The target is a demethylmenaquinone methyltransferase from Clostridiaceae. The site spans its N-terminal helical region, neighbouring loops and a helix nearer the C-terminus.

Target sequence: MNNREFFNDLAYKWDNMCHHDDNKIRRIIDLSNVKENSKILDIGTGTGILISYLLEKSPKEIVAVDISENMIEVAKRKYEDQNVKFVVSDIMEFDEENFDYIFIYSAYPHFGDKEKLFNHLAKLLNKSGKVIIAHSQSRAEINHVHSKAEEVKEDILLSAEENIKIINKYLNVDKSIDDSEIYYISAIL

The starting binder, a 66-residue chain with three helices: SEEEEEELMREMDDYFEELAEAMKKGNSKALKKLNKEIEDIFEKVSKNPKLKYKFQDMLMSLYSRQ

In silico complex, binder last:
Amino acid sequence: MNNREFFNDLAYKWDNMCHHDDNKIRRIIDLSNVKENSKILDIGTGTGILISYLLEKSPKEIVAVDISENMIEVAKRKYEDQNVKFVVSDIMEFDEENFDYIFIYSAYPHFGDKEKLFNHLAKLLNKSGKVIIAHSQSRAEINHVHSKAEEVKEDILLSAEENIKIINKYLNVDKSIDDSEIYYISAIL
Amino acid sequence: SEEEEEELMREMDDYFEELAEAMKKGNSKALKKLNKEIEDIFEKVSKNPKLKYKFQDMLMSLYSRQ
């Protein structure tokens, strides 16, 4: 077995190794009210965990963006021959437009300047397009995990109330949940 | 417990040290062994959110260096 074969085999194992909370992820997707035949942007897609759930909604196209070449290579292997476009990019340098939905799933705390982020995302949306920020864990759980790792200890997930104040400068928040099970904010252009 | 967390952290660190060495040397037998072991060690560490995150990050970092 060589290094490439090791990582190829790992890609097939990844979903079995990760205990996903399917119910919470499907709840997040249902809350977004994503429509069939939509153009969807998945920001910070990682290994593409959200993509399989988005594909169940029969989108027109999914564009999945992550700054990590590694994460994108893993995701590409999972979704070969699917209508999914993978892009290695900083989201702030990404300029493809006309998205109906933009998802930030399990990645939001890692983006630095939130105001610049939302100002940029507003430009990528279609009229009445929607941005969704979500985690399938509580805010307390996310912040506890981040507090234990040097690499991410500064990546704090703000309360939904605090984030709404920021988001409402650029978009119109229409729904928020910040409870013991999930974190969810959606906002419409 | 903290003692159990520290032991799991050492086991995880030892695993990744061995994996990095096997990849650097192109050790086919070691890579096969480590490929079989990865699910068991991840199962152990995944119960601790801190270790789960670190395990995933270390794995993706090694991938990026290939």

The structures, like every gain, loss or unchanged outcome described here, are computational estimates rather than measurements. Each design edits the reference, the best binder so far. Edited residues are always the binder's, and the residues they touch are the target's.

The first design combines Lys47→Phe, in a loop without steady target contact, and Gln56→Thr, where the helix 3 glutamine rests against Trp14. Predicted binding is stronger, and this becomes the reference. Thr56 lies along Cys18, His19 and His20 and hydrogen-bonds to the His19 backbone. Phe47 finds no partner, so threonine is the likelier contributor.

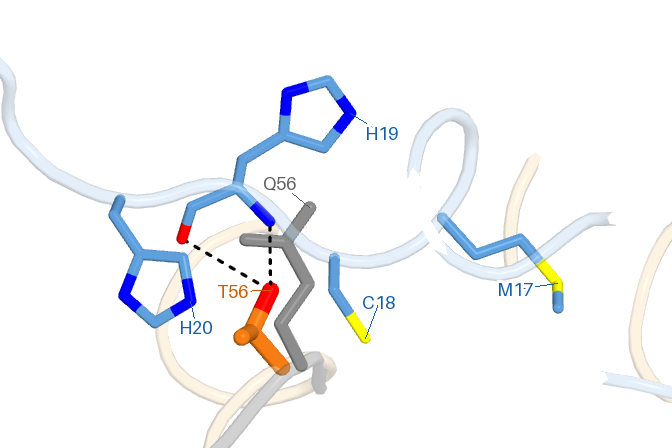
Gln56→Thr beside target Met17 to His20, with the old binder overlaid on the new pose, the old side chain gray, the new orange and target residues blue. In every panel, a dashed line is a polar contact in that particular model; a bond that most other predictions lack is treated as absent in the text.

In helix 3, Phe55→Val replaces a ring lying on Met17, while Asp57→Glu lengthens an acid that hydrogen-bonds to Gln137 and touches Val145. The pair weakens predicted binding. Valine hardly reaches Met17, and glutamate trades Gln137 for Ser106; lost cover over the methionine is a plausible cost.

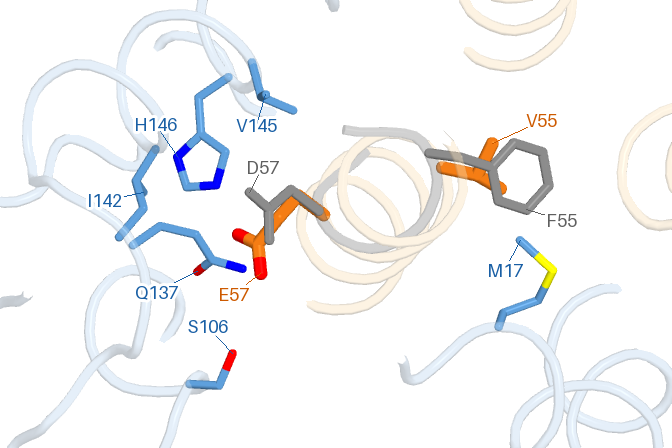
Phe55→Val and Asp57→Glu with target Met17, Ser106, Gln137 and Val145.

Tyr15→Leu alters a helix 1 residue grazing Phe6, and Ser61→Leu a helix 3 serine that hydrogen-bonds to His146 beside Val152. Predicted binding is far weaker. Leu61 keeps Val152 but cannot make the hydrogen bond, and the binder shifts, perhaps to accommodate its bulk.

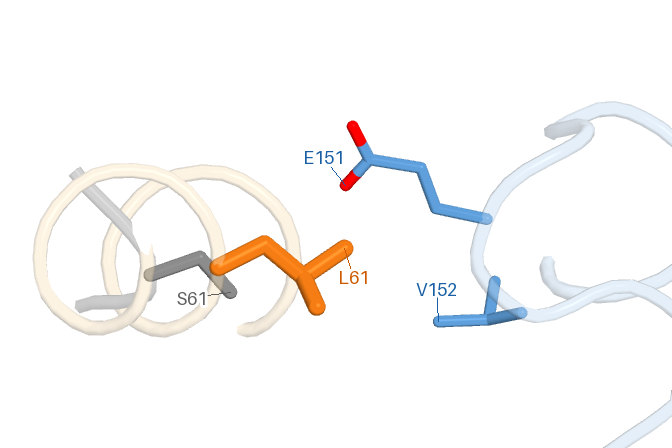
Ser61→Leu near target Glu151 and Val152, with the old binder overlaid on the new pose.

Ser28→Arg changes a helix 2 residue bonded to the Met1 backbone. With it comes Tyr63→Glu, where the helix 3 ring sits among Phe7, Trp14, Ser68 and Met71 and hydrogen-bonds to Asp66. The result is much weaker predicted binding. The pose moves, and although Arg28 forms a salt bridge with Glu5, Glu63 retains only Phe7. A carboxylate probably suits this largely nonpolar pocket poorly.

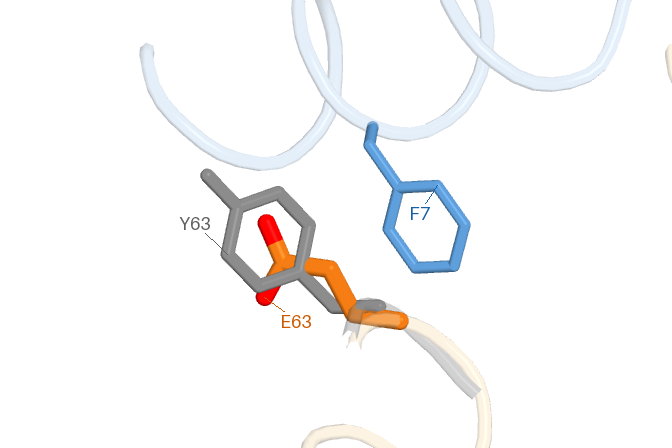
Tyr63→Glu beside target Phe7, with the old binder overlaid on the new pose.

Tyr53→Asn replaces a helix 3 ring lying along His19, His20 and Asp21, while Thr56→Gln reverts the threonine on the same target loop. Binding is predicted to be weaker. Gln56 still bonds to the His19 backbone and adds that of Met17, but Asn53 has no steady partner, which points toward position 53.

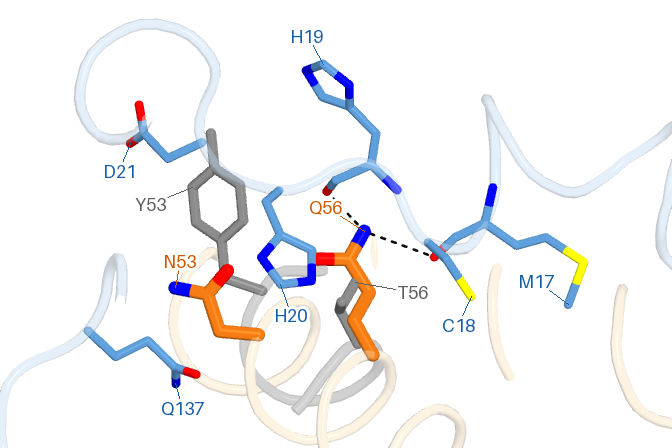
Tyr53→Asn and Thr56→Gln with target Met17 to Asp21 and Gln137.

The same Tyr53→Asn is next paired with Phe42→Tyr, whose helix 2 ring meets Asn16, Met17 and His19. Predicted binding again weakens. Tyr42 keeps only Met17, and Asn53 just brushes His19. Asparagine may be too short here, though neither design isolates it.

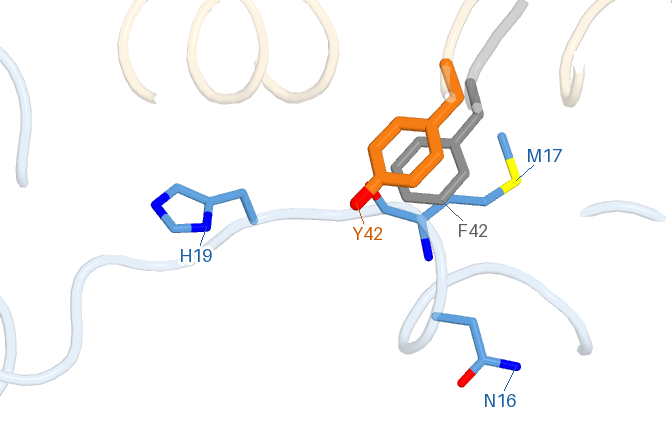
Phe42→Tyr with target Asn16, Met17 and His19.

Glu17→Ala in helix 1 and Lys54→Leu in helix 3 change residues that skim Lys148 and His144, respectively. This design has weaker predicted binding. Ala17 still skims Lys148 and Leu54 settles against Val145, so the contacts do not explain the loss.

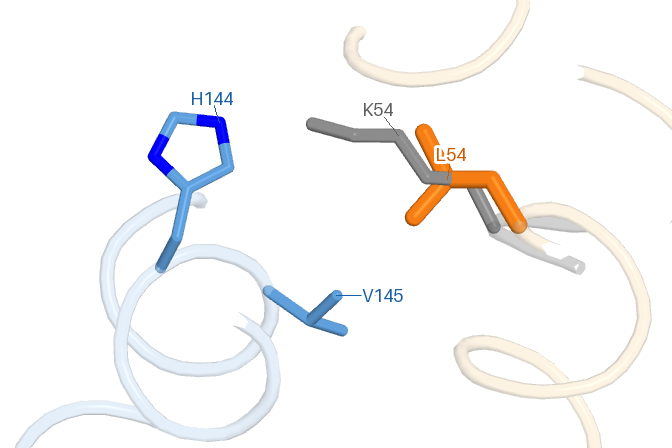
Lys54→Leu beside target His144 and Val145.

Leu19→Glu changes a helix 1 contact with Phe6, and Asp57→Gly the contact with Gln137 and Val145. Predicted binding is far weaker. No reliable pose emerges, leaving only general explanations: a charge may sit badly against Phe6, and glycine tends to destabilize helices.

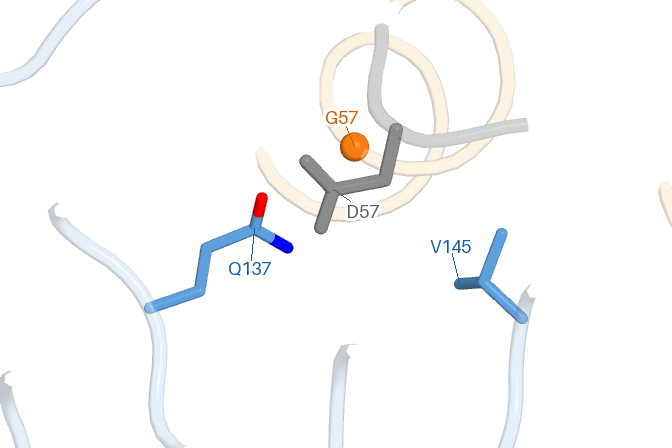
Asp57→Gly with target Gln137 and Val145.

Asp57→Ile replaces that same aspartate, alongside Met60→Glu, a turn further along and touching His20. Predicted binding is far stronger, and both edits enter the reference. Ile57 nestles among Gln137, Glu141, Ile142 and Val145, while Glu60 hydrogen-bonds to His20 and Ser106. Each seems better matched to its surroundings, one to a hydrophobic patch and the other to polar partners.

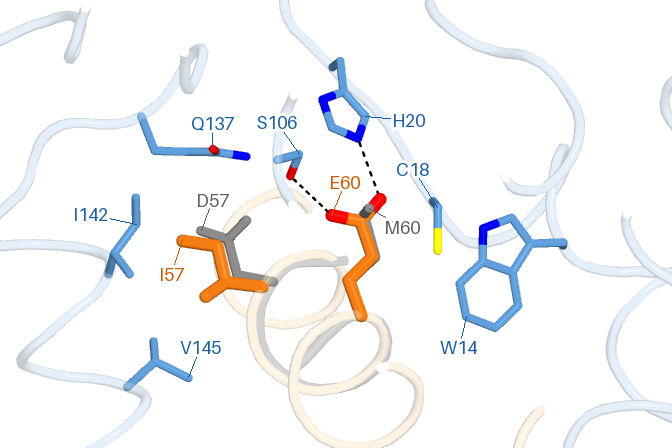
Asp57→Ile and Met60→Glu with target His20, Ser106, Gln137, Ile142 and Val145.

Phe42→Tyr now accompanies Tyr53→Arg, changing the rings that lie along the target between Asn16 and Asp21. Predicted binding is essentially unchanged, and the reference stays. Tyr42 hydrogen-bonds to the Asn16 backbone and Arg53 forms a salt bridge with Glu141, possibly offsetting the loop contacts given up.

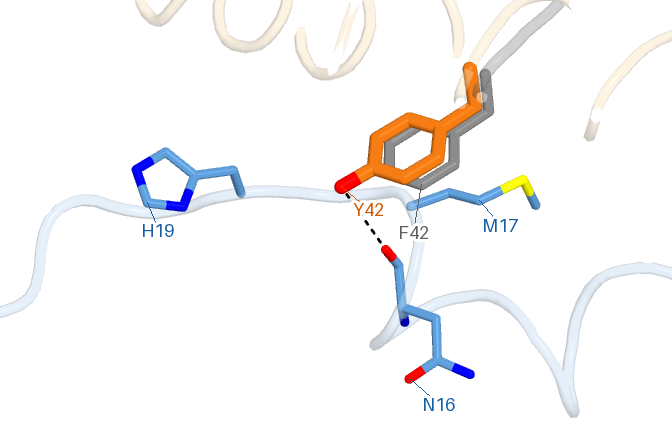
Phe42→Tyr beside target Asn16, Met17 and His19.

Tyr15→Gln, at the light contact with Phe6, comes with Leu31→Ile, where helix 2 meets Met1 and Asn2. Much weaker predicted binding follows. Ile31 lies on Phe6 and Phe7 in a shifted pose, and binder Met23 loses its backbone hydrogen bond to Asn3. Isoleucine's branching may disturb the fit, although removing the tyrosine could also matter.

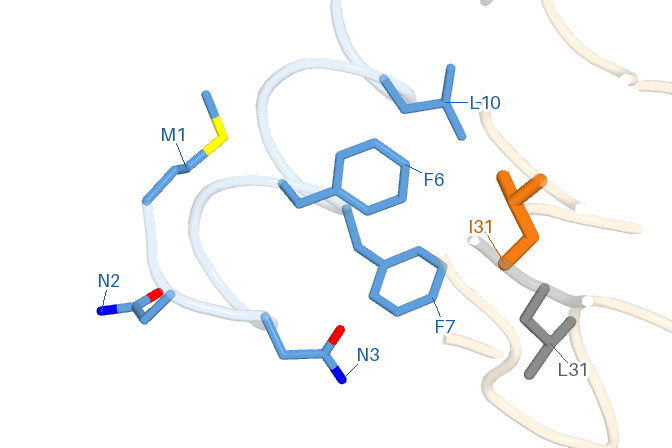
Leu31→Ile with target Met1, Asn2, Phe6 and Phe7, the old binder overlaid on the new pose.

Leu31→His changes the same leucine, and Tyr63→Phe removes the hydroxyl that bonds to Asp66. Together they make predicted binding far weaker. Phe63 keeps Phe7, Trp14 and Met71 but loses Asp66 and Ser68. His31 moves onto Phe6, Phe7 and Leu10, and binder Ser28 releases Met1. Either disruption could be responsible.

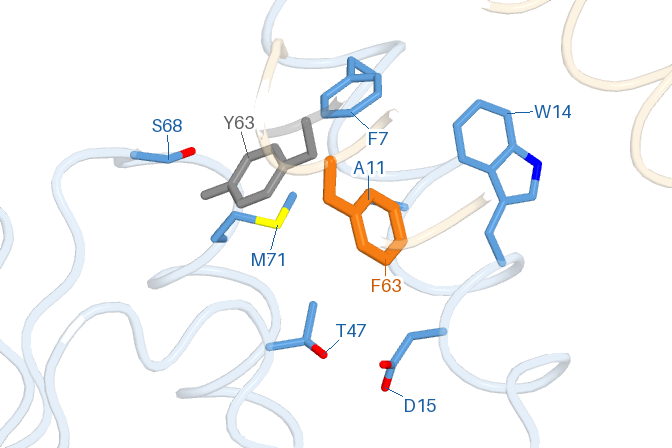
Tyr63→Phe among target Phe7, Trp14, Ser68 and Met71.

Ile57→Asp restores the acid where isoleucine covers the patch around Ile142, while Ser64→Asn changes a helix 3 contact with His110. Predicted binding comes out weaker. Asn64 keeps His110, whereas Asp57 regains its Gln137 hydrogen bond but loses Glu141 and Ile142. Nonpolar packing appears worth more here than that bond.

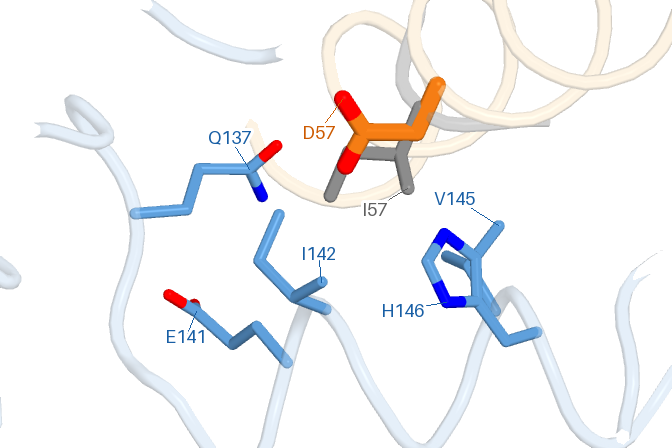
Ile57→Asp with target Gln137, Glu141, Ile142 and Val145.

Ile57→Ser, on that same patch, is combined with Ser61→Tyr, at the hydrogen bond to His146. Binding is predicted to be much weaker. Ser57 scarcely reaches Val145, Tyr61 has no steady contact, and the binder shifts, losing its Thr56 bond to His19. As with leucine, position 61 may lack room for a large residue.

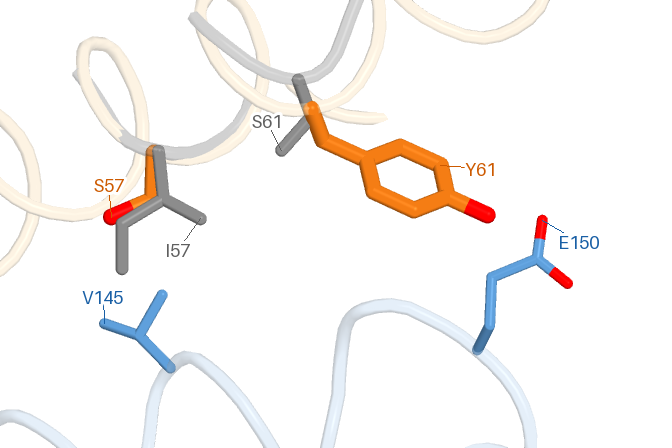
Ile57→Ser and Ser61→Tyr with target Val145 and Glu150, the old binder overlaid on the new pose.

Tyr53→Gln replaces the ring along His19 to Asp21, and Ser64→Phe the serine against His110. Predicted binding strengthens, making this the reference. Gln53 touches Gln137 and hydrogen-bonds to Glu141, while Phe64 covers Ala107 as well as His110. Glutamine, like arginine, apparently reaches a partner that asparagine cannot, but the added ring may equally explain the gain.

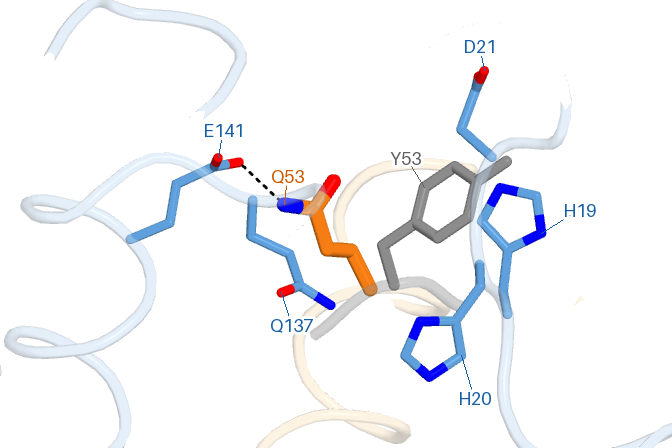
Tyr53→Gln with target His19, His20, Asp21, Gln137 and Glu141.

Asn35→Asp alters a helix 2 residue against Met1 and Phe6, and Tyr63→Ile replaces the pocket tyrosine, now bonded to both Asp66 and Ser68. The outcome is far weaker predicted binding. Asp35 gains a salt bridge with Lys13 but sits near the like charge of Asp9; Ile63 loses Phe7 and the hydrogen bonds. Repulsion and a poorly filled pocket may both contribute.

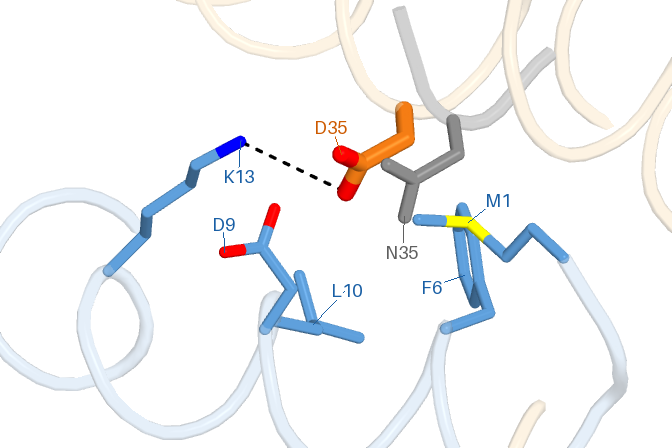
Asn35→Asp with target Met1, Phe6, Asp9 and Lys13.

Ile38→Met changes a helix 2 contact with Leu10, and Glu60→Leu replaces the acid that touches Trp14 and Cys18 and bonds to His20 and Ser106. Predicted binding is weaker. Met38 adds Phe6 and Met17, but Leu60 keeps only Trp14, suggesting that the lost hydrogen bonds outweigh the extra packing.

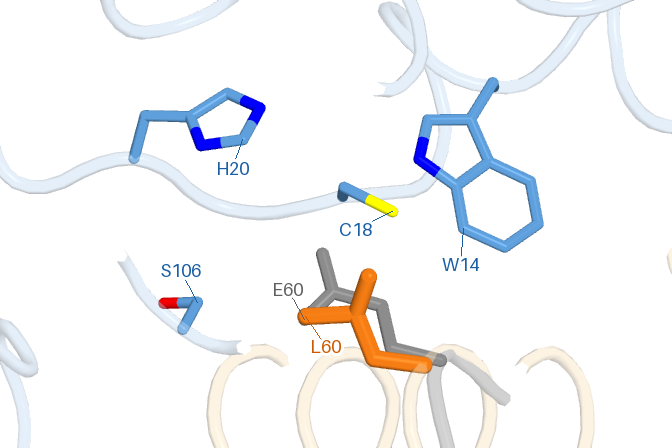
Glu60→Leu with target Trp14, Cys18, His20 and Ser106.

The best design overall carries Lys47→Phe, Tyr53→Gln, Gln56→Thr, Asp57→Ile, Met60→Glu and Ser64→Phe. Its interface is confidently modelled, and its predicted binding is far stronger than the starting binder's.

Final sequence: SEEEEEELMREMDDYFEELAEAMKKGNSKALKKLNKEIEDIFEKVSFNPKLKQKFTIMLESLYFRQ

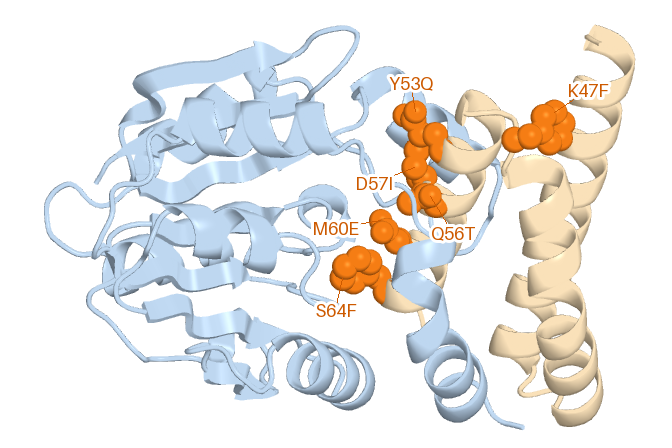
The final complex, with the target pale blue, the binder pale orange and side chains that differ from the start as orange spheres.

Because the edits come in pairs, preferences at single positions remain inferences. The predictions favor an interface carried mainly by binder helix 3: threonine at 56 against the target's His19 loop, hydrophobic isoleucine at 57 against Ile142 and Val145, and glutamate at 60 to bond with His20 and Ser106. They also favor a small serine at 61 for His146, and tyrosine at 63, with its ring by Phe7, Trp14 and Met71 and its hydroxyl toward Asp66. A polar side chain at 53 long enough to reach Glu141, and phenylalanine at 64 over Ala107 and His110, complete that face.

On the other helices, the predictions favor keeping binder Leu19, Ser28, Leu31 and Asn35 against the target's N-terminal region. They disfavor designs with bulk at 61, a tiny or acidic residue at 57, asparagine at 53, an acid at 19 or 35, or any tested replacement of binder Tyr63.